The starting design was a 77-residue minibinder that lay with two helices against a single-stranded DNA-binding protein from the leotiomyceta fungi. All structures and binding effects described here were computed, and none was measured.

Target sequence: MSSFMLRRALRTSAPIARTFSTSSPRSSFAKMTIVGRLADSPELQATSTGQEVLKYAVGTSSGRGESQKTNWFKVASFLPEGPQREFITSLDKGTLVYVEGEASYSKYSDKDGKEMQSLNLIQTKFEVLSPRKPAQ

Starting binder sequence: QPPTEAQRREVYEFIRELRLIRSELMKEHPDKQLLAALIEAGRENRESFRKYGMAALAARYIREFERLLDLFEAQNQ

Predicted structure:
């Protein structure tokens, strides 16, 4: 048994063993999982600092019959330029998706100048579920 | 005939869906509502592949979906 192998194993296991099953984030957070349909194709926008953000909304239905209503959840994705961002941007209205995100409230002013709050998600995971458009 | 890029992408997305199903099934306390939604989407995708001539291309992954469906049904007995 070589000391090289022992040294390598100790280095890789030591940080993990020392964390003692505690979660990395320790303060407070809100996470949300949504299964629903895209309101429109996602739109790529720029922030005031020039950072790119992909914006979309996901709708879920609740209730039954005539009391059925749709909830719309705004999502922002900070994925860098690349194939996954291009794929998400290409999706059509009505695509069924699975989204995980961190939830927060942001402030805005309505047309009367009152400050309001809206719920927003920051995307941490995105998957297309179904139905998919058939390939042509 | 070789598959189109769009067809390969649809199969790739199905593979990712199967990963979601498997990951949730392996949890100590799976979310039943989430699993039901994932499984239903998987069934719809399987039927779409059969309807639009992609069953052979996706055959391996359809078989994996059916194994995951069997596990889901066994857990919910």
């Amino acid at each position: 048994m070589s000391s090289f192998m022992l040294r390598r194993a100790l280095r890789t296991s030591a940080p993990i063993a020392r964390t003692f099953s505690t979660s990395s984030p320790r303060s407070s957070f809100a996470k949300m999982t949504i299964v629903g349909r895209l309101a429109d194709s996602p739109e790529l926008q720029a922030t005031s600092t020039g950072q790119e953000v992909l914006k979309y909304a996901v709708g879920t239905s609740s209730g039954r019959g005539e009391s059925q209503k749709t909830n719309w959840f705004k999502v922002a994705s900070f994925l860098p330029e690349g194939p996954q961002r291009e794929f998400i941007t290409s999706l059509d209205k009505g695509t069924l998706v699975y989204v995980e995100g961190e939830a927060s409230y942001s402030k805005y002013s309505d047309k009367d100048g009152k400050e309001m709050q809206s719920l927003n998600l920051i995307q941490t995971k995105f998957e297309v579920l179904s139905p998919r458009k058939p390939a042509q | 005939q070789p598959p189109t890029e769009a067809q390969r992408r649809e199969v790739y997305e199905f593979i990712r869906e199967l990963r979601l199903i498997r990951s949730e099934l392996m949890k100590e306390h799976p979310d039943k509502q989430l699993l039901a939604a994932l499984i239903e989407a998987g069934r719809e995708n399987r039927e779409s592949f059969r309807k639009y001539g992609m069953a052979a291309l996706a055959a391996r992954y359809i078989r994996e979906f059916e194994r995951l469906l069997d596990l889901f049904e066994a857990q919910n007995q």

From binder helix 1, R9 and E13 rested on the target's helical residue F87, E10 contacted target A135, R16 formed a salt bridge with target E127, and L20 lay against target Y98 and E127. From helix 2, L34 met target Y98, L38 and A41 covered target L129, N45 hydrogen-bonded to the L129 backbone, and Y52 reached P134 in a target loop. Each variant was compared with its parent, the best design up to that point.

Modeling suggested that, upon the edit E44M, the binder lost much of its affinity for the target. In the parent, E44 on helix 2 only grazed target S130, and with methionine there the binder could not be placed reliably. So light a contact did not explain the loss, although the position may prefer a polar side chain.

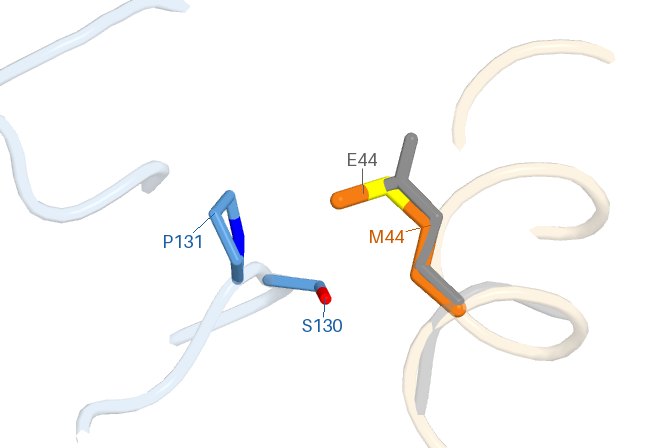
E44M laid onto the parent's pose near target S130 and P131, with the old side chain in gray, the new one in orange and target residues in blue. These views use one predicted model apiece and draw its polar contacts as dashes; the discussion ignores those that don't recur across predictions.

For N45L, the predicted verdict was neutral. Leucine gave up the hydrogen bond from helix 2 to the backbone of target L129 and leaned on target P131, while the binder shifted and its E44 also met P131. The new packing may have offset the lost bond. The starting design remained the parent.

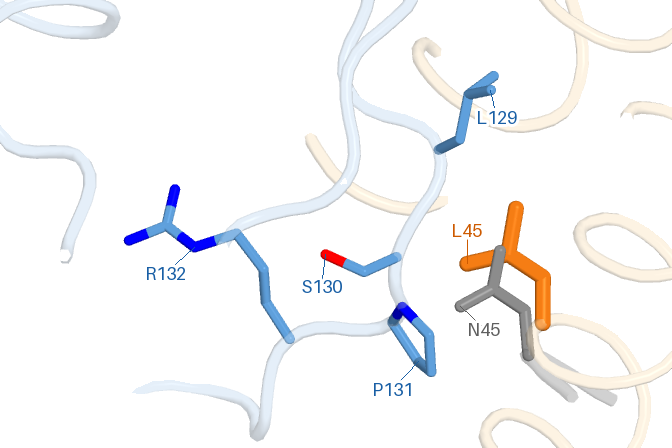
N45L beside target L129, S130, P131 and R132.

On this prediction, R9F together with R16G would make binding far weaker. In helix 1 of the parent, R9 lay on target F87 and R16 paired with target E127; the variant had no dependable pose. Glycine cannot form that salt bridge and tends to destabilize helices, a plausible cause, but its effect was not separated from that of R9F.

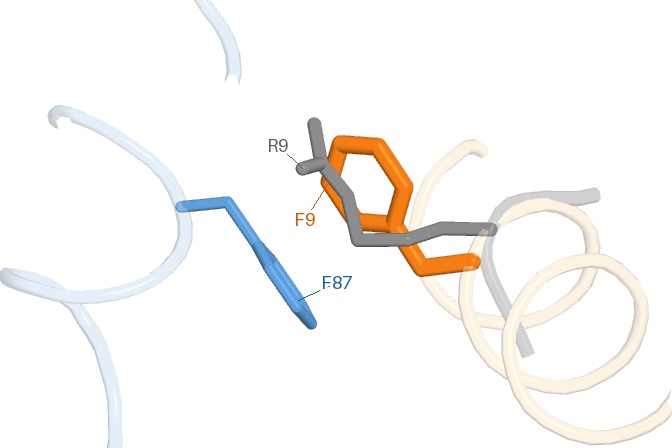
R9F laid onto the parent's pose, next to target F87.

Carrying E13L, the binder formed a much stronger predicted interaction than the parent did. On helix 1, E13 had touched target F87 while holding its negative charge close to that of target E127. Leucine kept the F87 contact, probably relieving the repulsion while offering the aromatic ring a nonpolar partner. This variant became the parent.

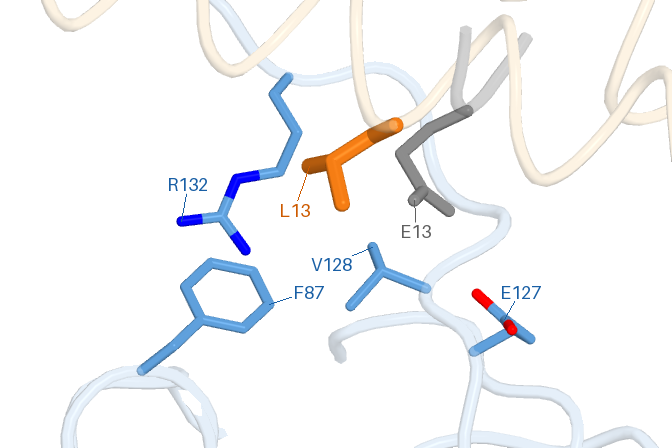
E13L among target F87, E127, V128 and R132.

With M26A, modeling indicated that the binder retained its affinity. Neither residue at this site, late in helix 1, made a lasting contact with the target, so the long methionine side chain appeared dispensable. A contact between binder E17 and target L129 disappeared at no evident cost. The edit was not kept.

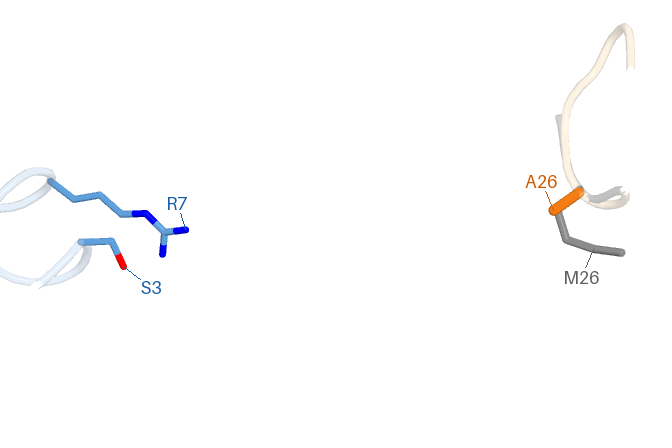
M26A, shown with target S3 and R7.

At the same position, M26T drew a computed verdict of a large loss. Threonine also had no consistent partner on the target, so the contacts offered no explanation. Since alanine was tolerated, the smaller size was an unlikely cause; the β-branched shape of threonine, which suits helices poorly, may have disturbed the binder itself.

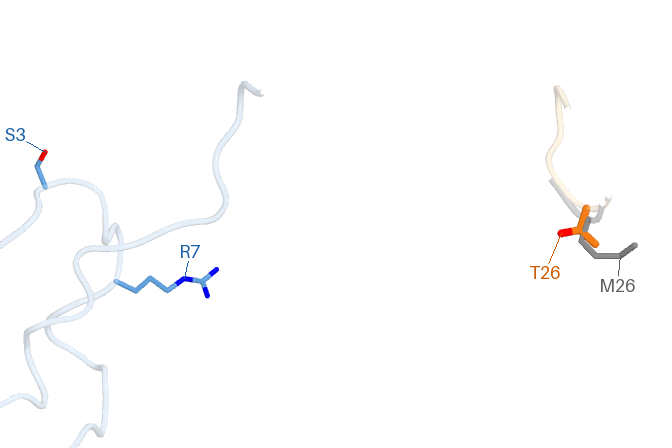
M26T, shown with target S3 and R7.

K27A was predicted to make binding much weaker. This binder loop position did not engage the target steadily before or after the edit, yet the pose moved. Binder R16 lost its salt bridge to target E127 and met target F87, R9 left F87 to hydrogen-bond with target S90, and L20 left target Y98. Binder D31 also came near the like charge of target E100. These changes could account for the loss, though why the edit caused them was unclear.

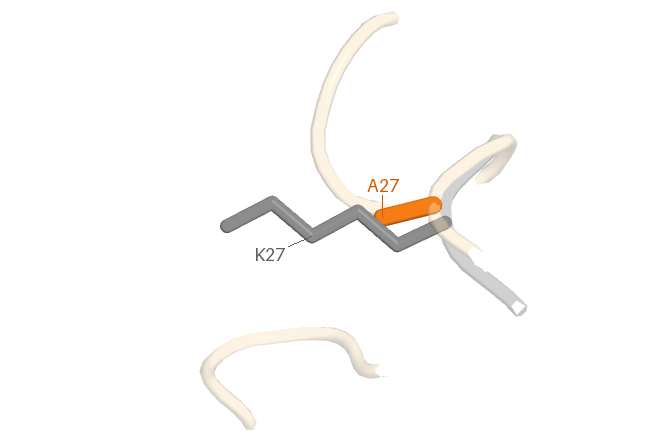
K27A with the parent laid onto the new pose and no target residue near enough to draw.

The variant bearing Q7F had a weaker modeled interaction than the parent. Neither glutamine nor phenylalanine at this early helix 1 position held a steady contact with the target. The aromatic ring thus added no lasting packing at the interface, but the contacts left the decline unexplained.

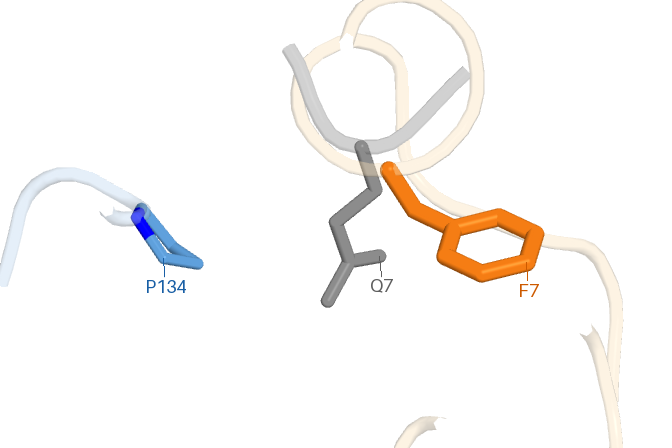
Q7F, shown with target P134.

Upon E10W, the binder was predicted to gain affinity. In the parent, E10 on helix 1 rested against target R132, whereas tryptophan lay on target P131 and P134. Proline rings pack well against aromatic faces, which probably made this loop a good match for the broad indole. Although binder E17 lost its contact with target L129, E10W was carried forward alongside E13L.

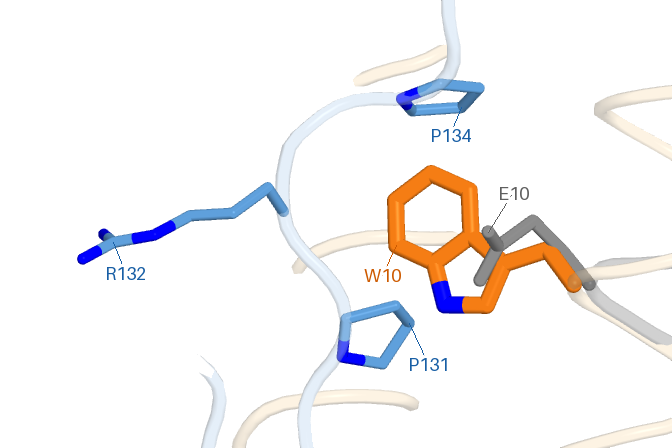
E10W beside target P131, R132 and P134.

W10V and L38M were evaluated together, and the predicted verdict was a large loss. The parent had used W10 to cover target P131 and P134, and L38 on helix 2 to cover target L129; no reliable placement emerged for the variant. Valine was probably too small to span the prolines, and flexible methionine may have fitted L129 less well, but neither edit could be blamed alone.

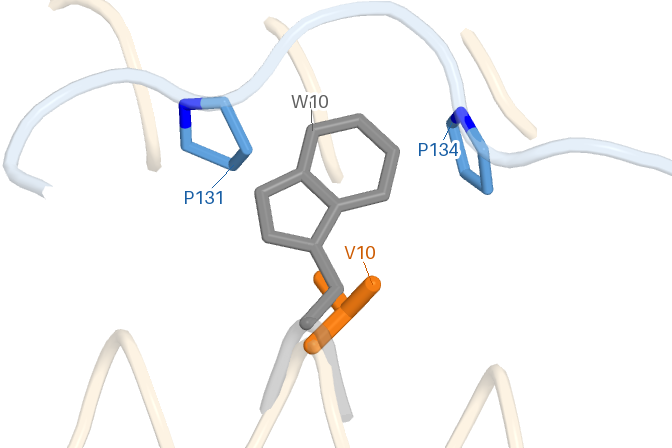
W10V laid onto the parent's pose, next to target P131 and P134.

According to the prediction, R9W would weaken binding. Both arginine and tryptophan reached from helix 1 to target F87, so the list of partners did not reveal why. Arginine can lay its flexible chain across a ring while leaving its charged tip in water, an arrangement that a rigid indole may have failed to match.

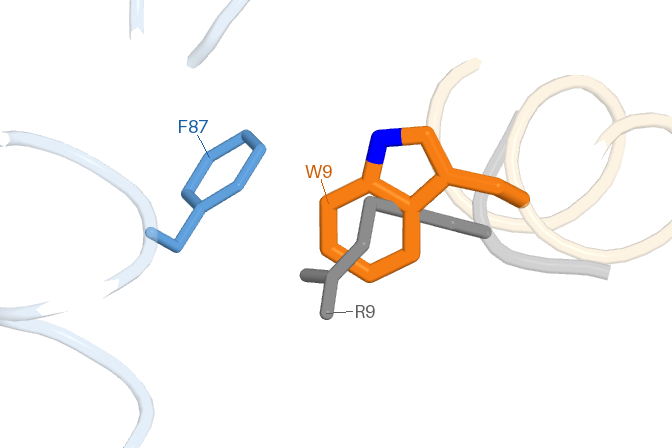
R9W beside target F87.

Carrying both E17L and E44D, the binder formed a stronger computed interaction than the parent. On helix 1, L17 only brushed target L129, as E17 had. On helix 2, D44 hydrogen-bonded to target S130, which the longer glutamate had merely grazed. The new bond may have helped, as may the removal of a charge beside nonpolar L129, but their shares were not resolved. Both edits passed into the new parent.

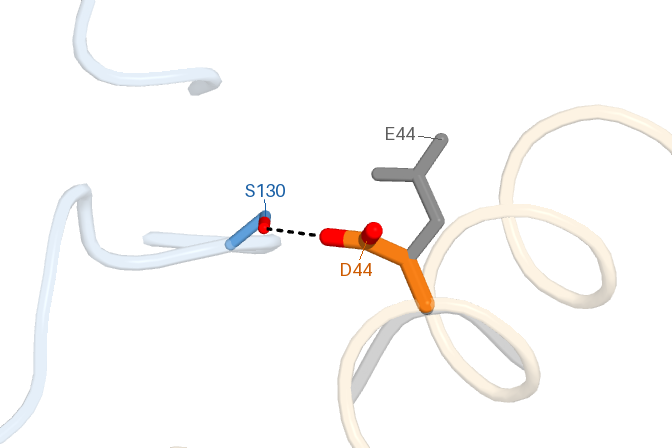
E44D beside target S130.

Modeling suggested that L13I combined with L17F cost the binder affinity. Isoleucine kept the contacts that L13 made in this parent, with target F87 and V128, and phenylalanine sat more fully on target L129 than L17 had. The added contact therefore brought no net benefit. The branching of isoleucine or the bulk of phenylalanine may have fitted poorly along helix 1.

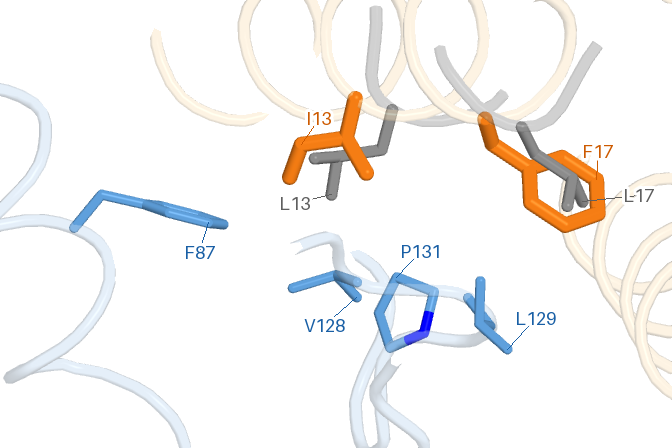
L13I and L17F among target F87, V128, L129 and P131.

The computed verdict on L13R was neutral. Arginine stayed on target F87 but gave up target V128, while binder D44, N45 and S48 gained contacts with target P131. That arginine could stand in for leucine suggested that the earlier gain at position 13 owed much to removing the negative charge near target E127. The parent kept L13.

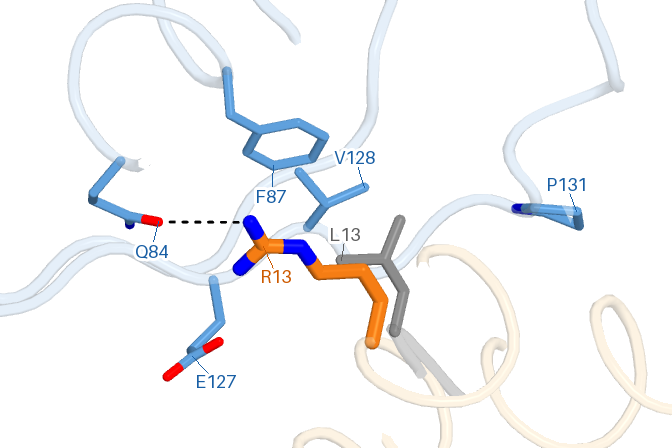
L13R among target Q84, F87, E127, V128 and P131.

N45L, now made in the current parent, was predicted to weaken binding. The hydrogen bond to the backbone of target L129 was again lost, and this time leucine only skimmed target P131. The same edit had been neutral in the starting design, where it packed more fully on that proline, so its cost seemed to depend on whether other contacts could compensate.

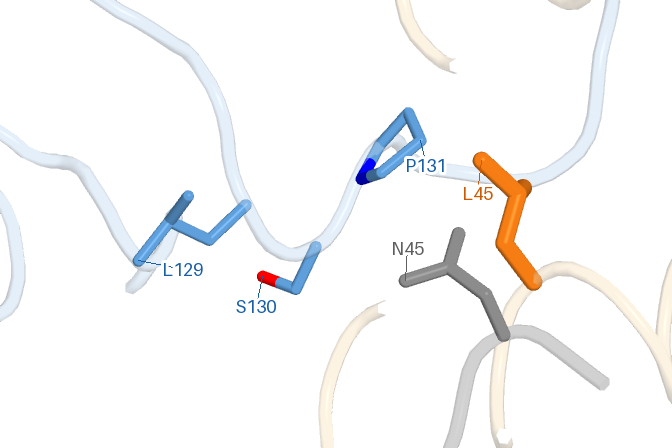
N45L beside target L129, S130 and P131.

With R43K, the modeled interaction roughly matched that of the parent. Neither side chain at this helix 2 position had a persistent target contact, and the exchange preserved the positive charge, which probably explained the small effect. The parent was unchanged.

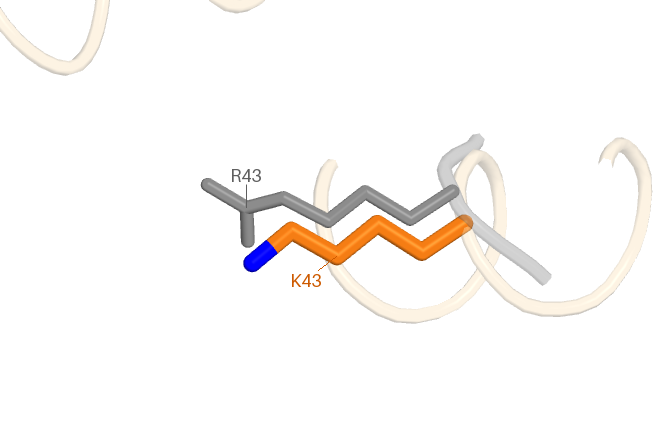
R43K, with no target residue near enough to draw.

Upon A37D, the binder lost much of its predicted affinity. On helix 2, A37 had lightly touched target V35, whereas aspartate made glancing contacts with target R37 and L96. The pose shifted, taking binder A41 off target L129 and bringing binder D44 and N45 onto target P131. A larger, charged side chain was probably hard to accommodate by this largely nonpolar strand surface, even with an arginine nearby.

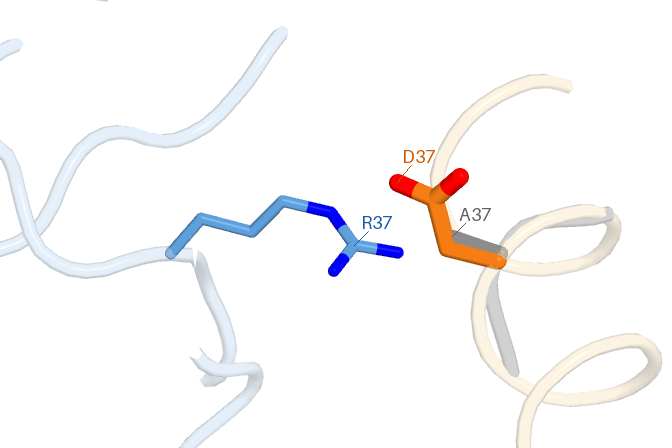
A37D near target R37, with the parent laid onto the new pose.

For R16P paired with L17Q, the predicted verdict was a large loss. Proline still touched target E127 but could not form the salt bridge. Binder Q17 settled on target L129 and binder F14 on target P131, while R9 lost target F87 and L13 lost target V128. A proline in mid-helix probably distorted helix 1 as well as removing the charge pair, although L17Q may also have contributed.

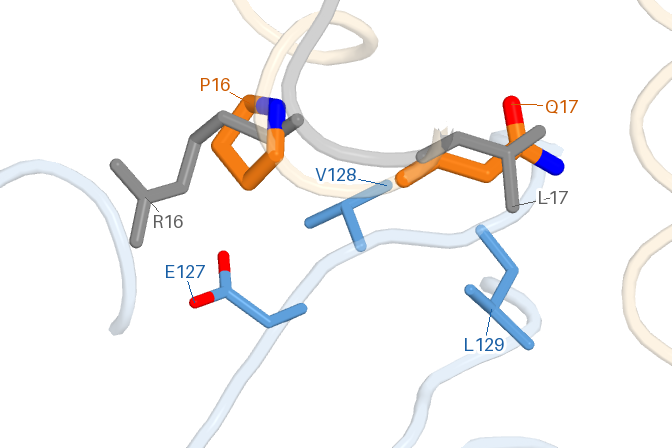
R16P and L17Q beside target E127, V128 and L129.

The best design overall carried E10W, L13 in place of the original glutamate (E13L), E17L and E44D. It was predicted to bind far more strongly than the starting design, and its interface was modeled with confidence.

Final binder sequence: QPPTEAQRRWVYLFIRLLRLIRSELMKEHPDKQLLAALIEAGRDNRESFRKYGMAALAARYIREFERLLDLFEAQNQ

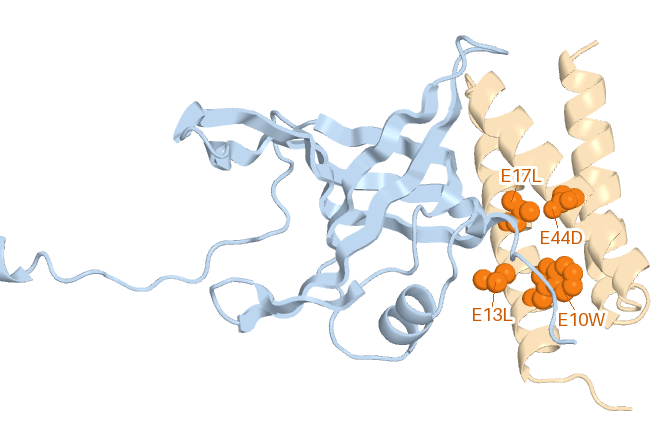
The final complex, with the target in pale blue, the binder in pale orange and side chains that differ from the start as orange spheres.

Taken together, the predictions favored a binder that covered the target's nonpolar surface at F87, Y98, V128, L129 and the loop prolines, supported by a few polar bonds. On binder helix 1, this meant tryptophan at 10 for target P131 and P134, arginine at 9 and leucine or arginine at 13 for target F87, and arginine at 16 for target E127, although R16 was only ever replaced alongside another edit. Binder L20 and L34 on target Y98, L38 and A41 on target L129, and Y52 on target P134 supplied further packing. On helix 2, the predictions favored a small residue at 37, asparagine at 45 for the target L129 backbone and, in combination with binder L17, aspartate at 44 for target S130.

The predictions disfavored a negative charge at binder position 13 or 37, methionine at 44, bulky aromatic residues at 7 or 9, and the paired edits that put glycine or proline at 16. Threonine at 26 and alanine at 27 were also costly, so even positions without a steady target contact could not be assumed free to vary.